Designing a minibinder for a DnaJ C-terminal domain protein

The target is a chaperone DnaJ C-terminal domain-containing protein from Cryptophyceae.

Target sequence: MGGRSHGRFGHRRRQASPPEPVEQKFYCTLEELFRGCQKKFKILSSRIVTIDVKPGWKAGTKVSFNEQGQTIKFVLCEHPHKWFVRDGDDLRWKCKLTRQQAKKGVQLTIPMLDGTEVKWSTKGEQVYHGSCIAIASHGMPIKGGPARGNLIIEFALTD

Starting binder sequence: MIKQLSEDEKLKIVKEKYKHVDNLESIEPDTFEGMTGFELRFKDGLIEHVFFDEQNEPVPVFLNQ

A model of the two together, with the target as the first chain:
Amino acid sequence: MGGRSHGRFGHRRRQASPPEPVEQKFYCTLEELFRGCQKKFKILSSRIVTIDVKPGWKAGTKVSFNEQGQTIKFVLCEHPHKWFVRDGDDLRWKCKLTRQQAKKGVQLTIPMLDGTEVKWSTKGEQVYHGSCIAIASHGMPIKGGPARGNLIIEFALTD
Amino acid sequence: MIKQLSEDEKLKIVKEKYKHVDNLESIEPDTFEGMTGFELRFKDGLIEHVFFDEQNEPVPVFLNQ
């Protein structure tokens, strides 16, 4: 009765080295990812760690620190934005409108992440449900350079 | 040269930083290790803590969820 069948399931064996990484999420706003920022965290060991977030970083970016022989990975997550949806290096902005507005055309003023505004007009042309336009170089910074992705305006009819 | 911030000024800084975040639900005063700041609750259950240090810089505190 004190044999193999009882004692073996009471222990989980792990190799002592290397230890399994611990993953912790951290969140940035799109504005923070646009400009870059520093994120300082006080972890439970009372150590302050600093993450230097560069412009254009994306959800899923990992930054690792060693703490007392264990690897801690901070995994970047993005806070949802009230009017932008990020798509890689592009920013998507959904323009909801009625069929009547689509026929007459619209003039748009889009508050951008840097505090400027983009103004765009259909110039009286009809727009259709699901159509898109791209405004070059008005998206997120592209990692490693001065270039930016696009602002994508997506039209959606509500009626 | 270190500026002293009122509670209202600190709240304004945090509100401005999160003004375009779609899922922010509440901002409540909080304290941590002698620092004043705020607990932020989000609709998806996420909780973040931001406290102001002696240089009046906001410092997120990474806590277990």
């Amino acid at each position: 009765m004190g044999g193999r069948s009882h004692g073996r399931f009471g222990h989980r064996r792990r190799q002592a080295s290397p230890p399994e990484p611990v993953e912790q999420k951290f969140y940035c706003t799109l504005e923070e990812l646009f400009r870059g920022c520093q994120k300082k965290f006080k972890i439970l060991s009372s150590r302050i760690v600093t993450i230097d977030v560069k412009p254009g970083w994306k959800a899923g970016t990992k930054v690792s620190f060693n703490e007392q022989g264990q690897t801690i990975k901070f995994v970047l997550c993005e806070h949802p934005h009230k009017w932008f949806v990020r798509d890689g290096d592009d920013l998507r902005w959904k323009c909801k409108l009625t069929r009547q507005q689509a026929k007459k055309g619209v003039q748009l003023t889009i508050p951008m992440l840097d505090g400027t505004e983009v103004k765009w007009s259909t110039k009286g042309e009809q727009v259709y449900h699901g159509s898109c336009i791209a405004i070059a170089s008005h998206g997120m910074p592209i990692k490693g350079g001065p270039a930016r992705g696009n602002l994508i305006i997506e039209f959606a009819l509500t009626d | 040269m270190i500026k002293q911030l009122s509670e209202d000024e600190k709240l304004k800084i945090v509100k401005e930083k999160y003004k375009h975040v779609d899922n922010l639900e509440s901002i409540e005063p909080d304290t941590f290790e002698g620092m004043t700041g705020f607990e932020l609750r989000f609709k998806d259950g996420l909780i973040e803590h931001v406290f102001f240090d002696e240089q009046n810089e906001p410092v997120p505190v990474f806590l277990n969820q």

Every structure and binding outcome described here is a computed prediction, not a measurement.

Is the binder substitution D22->M expected to increase affinity? D22 lies in a loop against target P80, H81 and K82, sharing a backbone hydrogen bond with P80. No; essentially no change is expected, and the starting design remains the current lead. M22 loses target H81 but keeps the backbone bond, which probably matters more than the side chain.

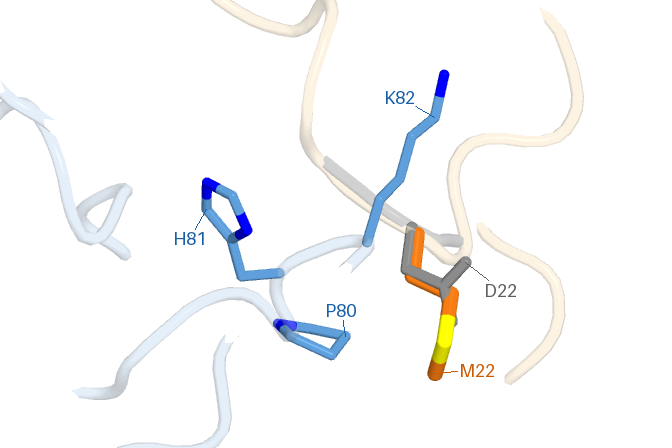
D22->M beside target P80, H81 and K82, with the old side chain gray, the new one orange and target residues blue. Throughout, dashed lines are the polar contacts of just the one model drawn; some don't hold up in repeat predictions, and the text doesn't count them.

Does D22->P/E48->L weaken or strengthen the predicted grip? Binder D22 bonds to the backbone of target P80, while E48, on strand 3, hydrogen-bonds to target H79. It weakens it greatly, leaving no reliable placement on the target. Proline lacks a backbone NH and leucine's side chain cannot hydrogen-bond, so either could be responsible.

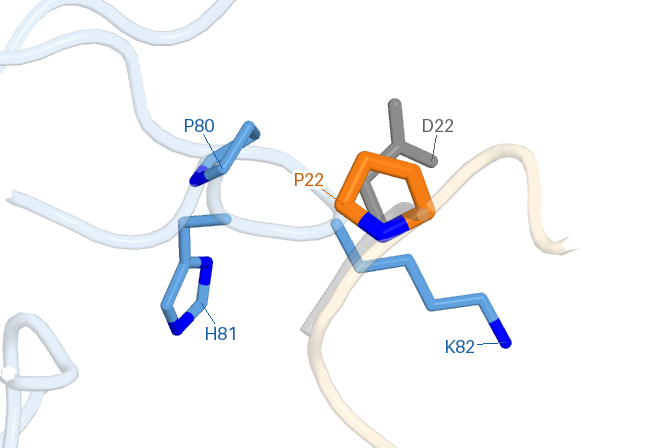
D22->P beside target P80, H81 and K82.

Would H20->N/F42->Q be worth keeping? Binder loop residue H20 hydrogen-bonds to target E31 and the K82 backbone and rests against H81 and W83; binder F42, on strand 2, touches target H79. No, predicted binding declines. N20 preserves the histidine's contacts, while Q42 trades packing for a hydrogen bond to target H79. Losing the phenyl ring is a plausible but unproven cause.

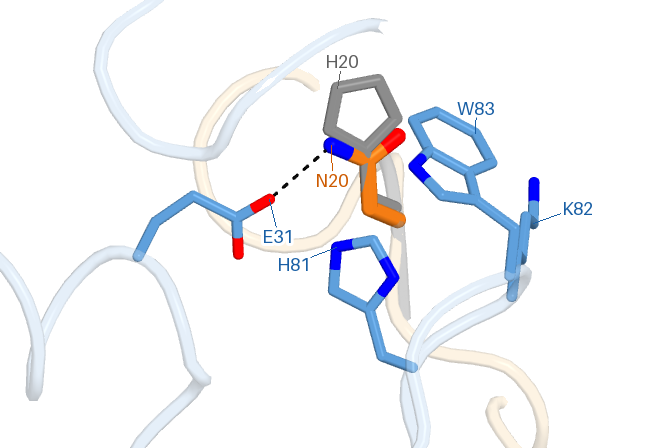
H20->N among target E31, H81, K82 and W83.

Is E33->Q, at a binder loop position salt-bridged to target K42, expected to raise affinity? No; it is expected to stay about the same. Q33 hydrogen-bonds to that lysine, which may compensate for the missing charge, although binder F62 loses contact with target F74.

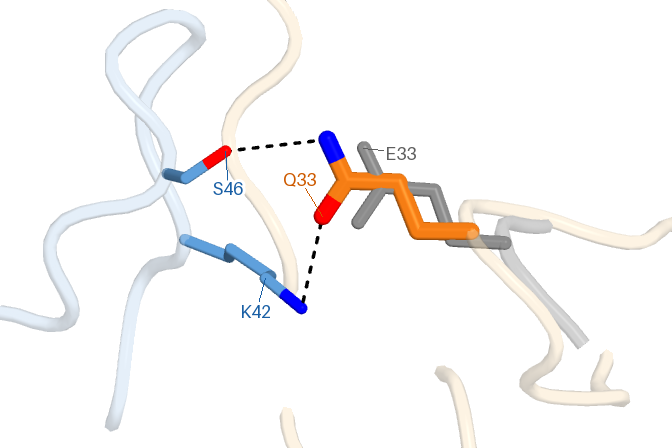
E33->Q near target K42 and S46.

Does K17->I/E57->D loosen or tighten the modelled grip? Binder K17, on helix 1, forms a salt bridge with target E32, while E57, on strand 4, has no consistent partner. It tightens it, and this variant becomes the current lead. I17 only grazes target T29 and E32, but D57 gains a salt bridge with target K40. The shorter acid may position its charge better, though neither substitution is tested alone.

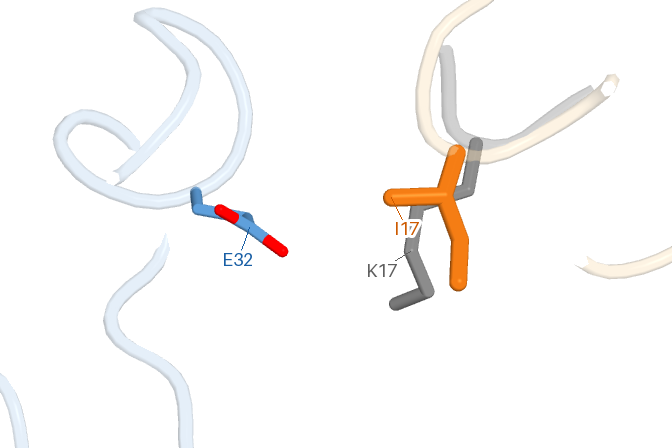
K17->I beside target E32.

Would V21->D/E48->L be worth adopting, given that binder V21 leans on target H79 from the loop and E48 hydrogen-bonds to it? No, predicted binding falls sharply. No dependable complex emerges, perhaps because that histidine loses both a nonpolar neighbor and a polar partner.

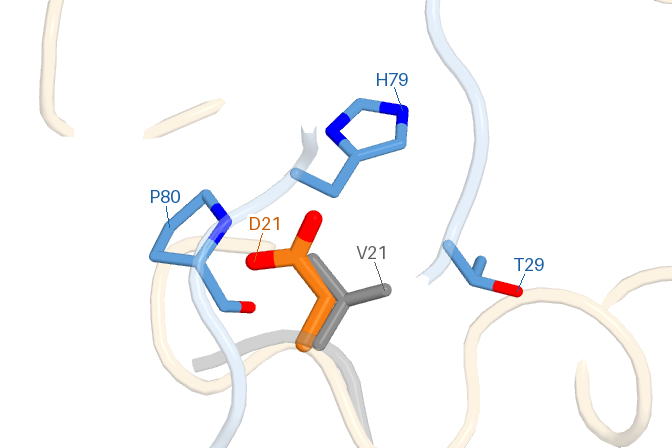
V21->D overlaid on the earlier design's pose, with target T29, H79 and P80.

Should Y18->E, replacing a binder helix residue that rests on target H79, be expected to increase affinity? No; a large decrease is expected. The binder's position becomes uncertain, suggesting that the aromatic ring supports this contact or the binder's own fold in a way glutamate cannot.

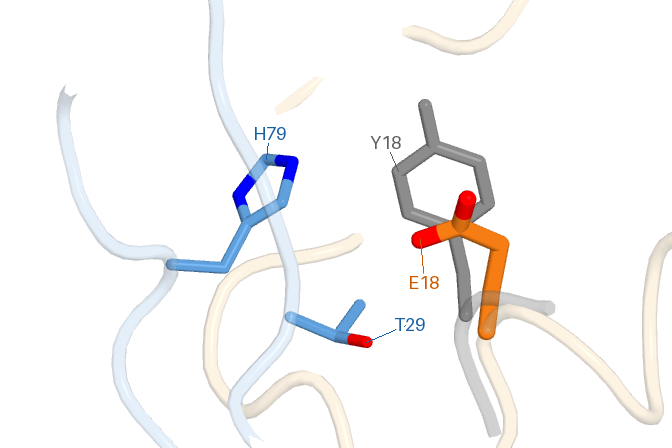
Y18->E near target T29 and H79.

Does N23->L/E48->N weaken or strengthen the computed hold? Binder loop residue N23 touches target P80, and E48 bonds to target H79. It weakens it severely, with no convincing bound arrangement. Asparagine is polar but may lack the reach or charge needed at position 48; the leucine could also contribute.

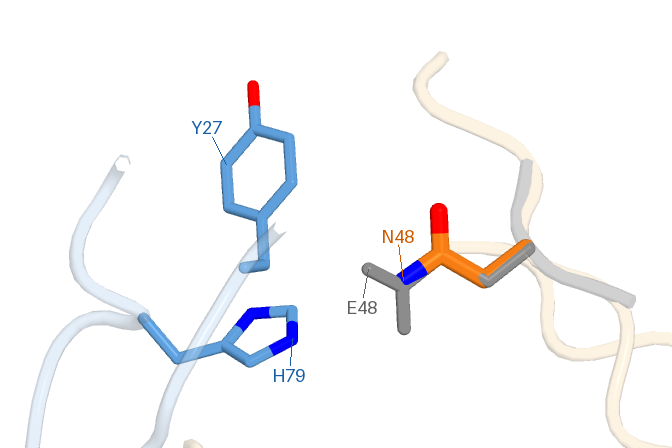
E48->N overlaid on the earlier design's pose, with target Y27 and H79.

Is F32->Y, at a binder loop position that just brushes target K42, worth keeping? Yes, predicted binding improves, and it joins the current lead. Y32 settles against that lysine, and binder P60 gains contact with target K40. Tyrosine keeps the ring and adds a hydroxyl, which may suit lysine's nonpolar stem and charged tip.

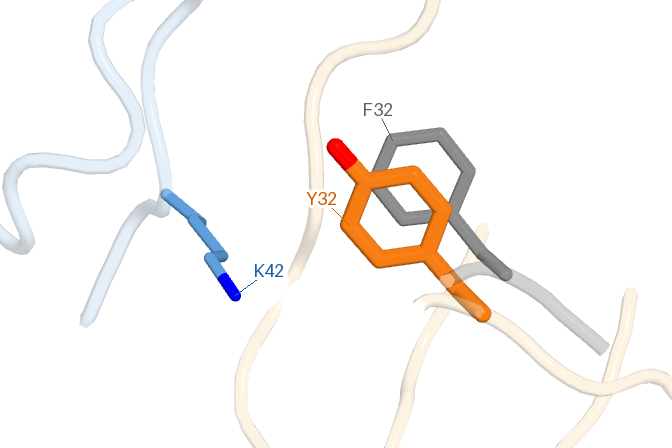
F32->Y beside target K42.

Is H20->D/V21->D expected to increase affinity? Binder H20 engages target E31, H81, K82 and W83, while V21 touches target T29 and H79. No; a steep decrease is expected. The binder cannot be placed reliably, possibly because the added acids repel target E31 and are costly to bury.

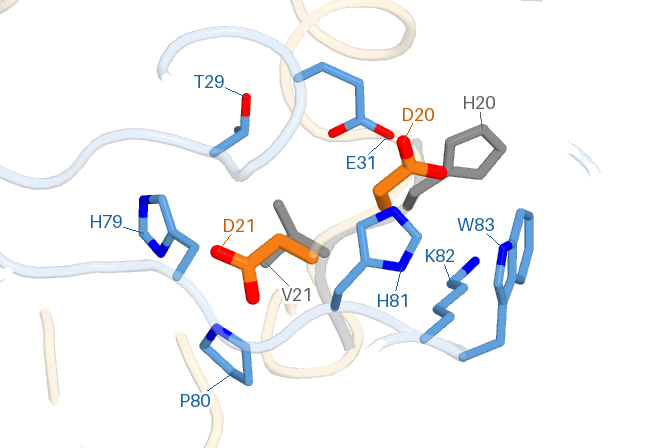
H20->D/V21->D overlaid on the earlier design's pose, with target T29, E31, H79 to K82, and W83.

Does H20->Q/N23->W loosen or tighten the predicted grip? Binder H20 supplies a hydrogen bond to target E31, and N23 lies against target P80. It loosens it considerably. Q20 keeps its neighbors and backbone bond but only touches target E31, while W23 still meets target P80. The lost hydrogen bond or tryptophan's bulk could explain the drop.

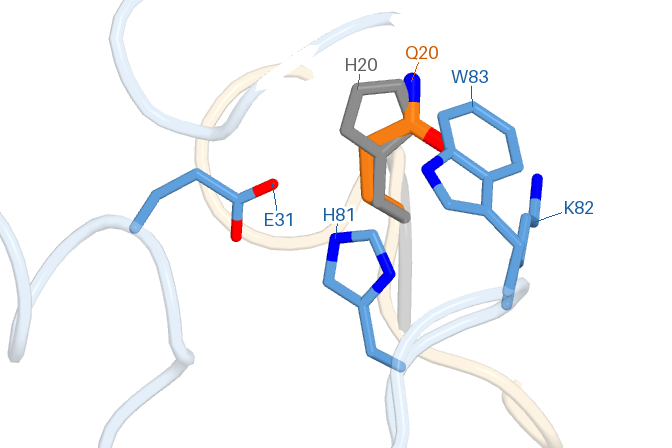
H20->Q among target E31, H81, K82 and W83.

Would D22->Y/D57->W be worth adopting? Binder D22 contacts target P80 and K82, and D57 pairs with target K40. No, modelled binding declines steeply. Y22 preserves its contacts, but W57 finds no stable partner and binder P60 also loses target K40. Disruption around that lysine seems the likelier cause.

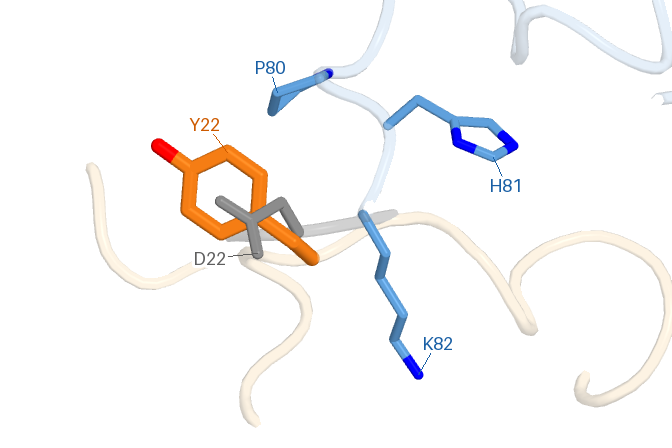
D22->Y beside target P80, H81 and K82.

Is N64->M, at a position in the binder's tail with no lasting target contact, expected to raise affinity? No; a decrease is expected. M64 reaches target Q24 and L44, but binder P60 loses its packing against target K40 and its backbone hydrogen bond with target K42. The new contacts may pull the neighboring strand out of place.

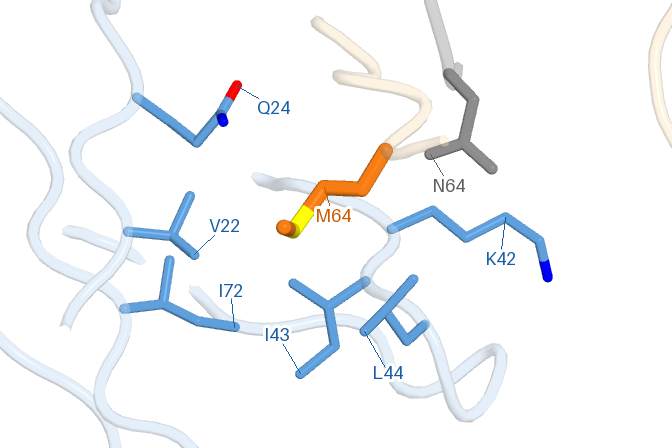
N64->M with the old binder overlaid on the new pose, near target Q24, K42 and L44.

Does E48->F, replacing the binder glutamate bonded to target H79, weaken or strengthen the predicted hold? It weakens it drastically, and no trustworthy complex results. This substitution isolates position 48. Together with the leucine and asparagine variants, it suggests that the site needs glutamate's charge and reach.

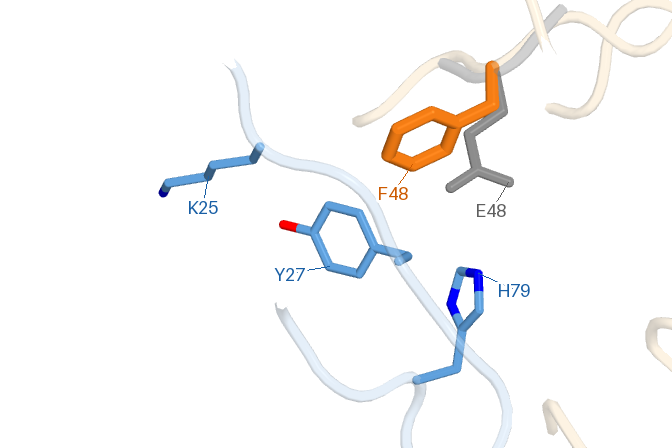
E48->F overlaid on the earlier design's pose, with target K25, Y27 and H79.

Would V21->S/V59->E be worth keeping? Binder V21 touches target T29 and H79; V59, on strand 4, touches target K40. Not especially; predicted binding barely changes, and the current lead stands. S21 makes only glancing contacts, while E59 adds a salt bridge to target K40. Binder V61 gains target K40, F41 and I48 as binder P60 loses target K40, F41 and K42, so gains and losses may cancel.

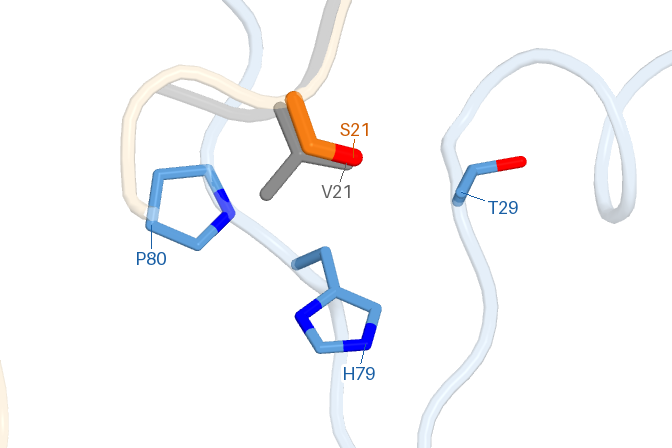
V21->S near target T29, H79 and P80.

Is I17->V/M35->V expected to increase affinity? Binder I17 skims target T29 and E32, and loop residue M35 skims target K42. No; a decrease is expected. V17 keeps its light contacts, V35 has no steady one, and binder P60 loses target K40 and its backbone bond to target K42. As with N64->M, disturbed strand pairing may be the cost.

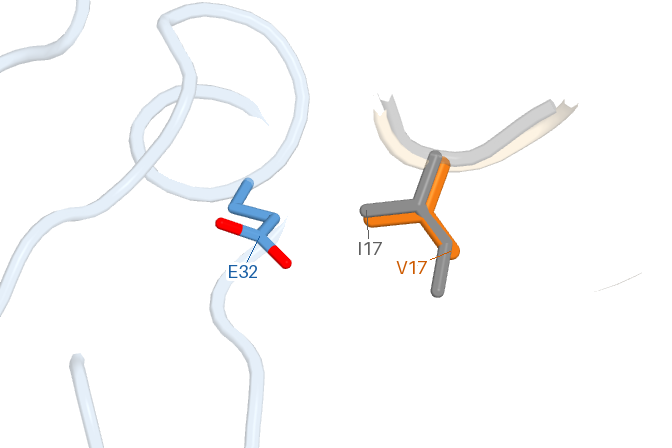
I17->V beside target E32.

Does V21->S/D22->E loosen or tighten the modelled grip? Binder V21 rests on target T29 and H79, and D22 on target P80 and K82. It loosens it greatly, leaving the binding position unresolved. S21 appeared in a tolerated variant, so E22 or the combination may be at fault, but there are no reliable contacts to explain why.

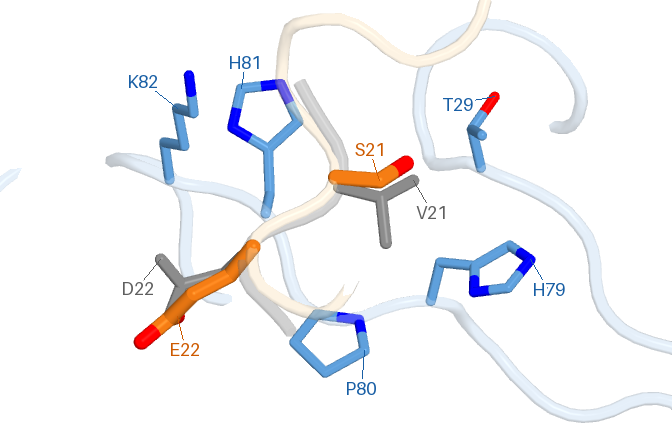
V21->S/D22->E near target T29, H79, P80, H81 and K82.

Would E33->V/E48->F be worth adopting, given that these binder glutamates engage target K42 and H79, respectively? No, predicted binding drops sharply, with no credible docking. E48->F does this alone, so little can be learned about the valine.

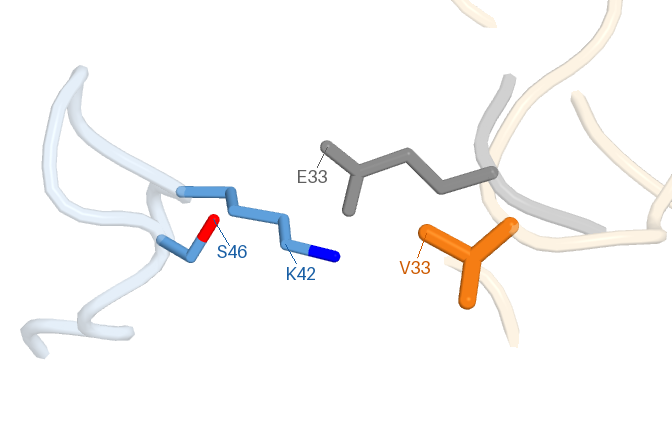
E33->V overlaid on the earlier design's pose, with target K42 and S46.

Is H20->N/P60->E expected to increase affinity? Binder H20 bonds to target E31 and K82; P60, on strand 4, touches target K40 and F41 and bonds to the K42 backbone. Yes, a large increase is expected, and this variant becomes the current lead. N20 retains the histidine's contacts. E60 still touches target F41 and now forms backbone hydrogen bonds with both K40 and K42, while binder D57 and V59 gain packing against target K40 and I48, respectively. Replacing proline frees a backbone NH, plausibly extending the strand pairing. H20->N also appeared in a poorer variant, which points toward P60->E without isolating it.

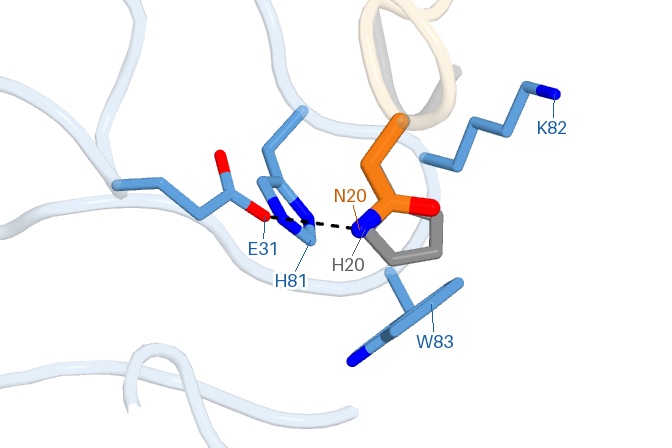
H20->N among target E31, H81, K82 and W83.

The best design overall carries K17->I/H20->N/F32->Y/E57->D/P60->E and is predicted to bind far better than the starting design.

Final binder sequence: MIKQLSEDEKLKIVKEIYKNVDNLESIEPDTYEGMTGFELRFKDGLIEHVFFDEQNDPVEVFLNQ

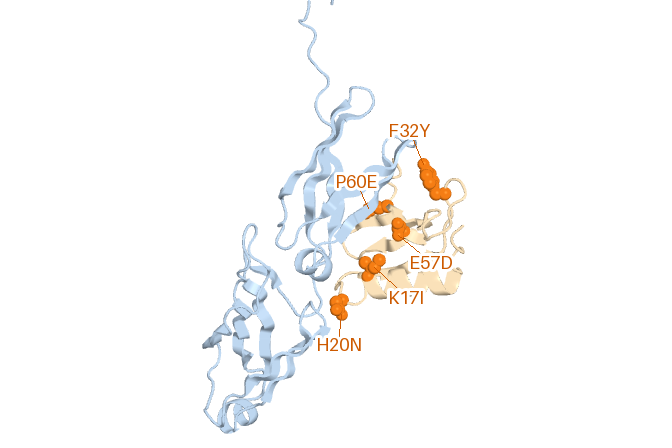
The final complex, with the target pale blue, the binder pale orange and side chains that differ from the start as orange spheres.

The predictions favor a binder that holds two patches. Around target H79, they favor glutamate at binder position 48, an aromatic ring at 18 and probably 42, and a small nonpolar residue such as valine at 21. Binder position 20 suits histidine or asparagine, both of which hydrogen-bond to target E31, while the backbone at 20 and 22 pairs with target K82 and P80.

Along target K40 to K42, the predictions favor backbone pairing through binder position 60, where glutamate appears preferable to proline. They also favor tyrosine at binder position 32, a polar partner for target K42 at 33, and probably aspartate at 57 for target K40. They argue against replacing binder E48, placing an acid at 18 or aspartates at 20 and 21, and gaining peripheral contacts at the expense of backbone hydrogen bonds.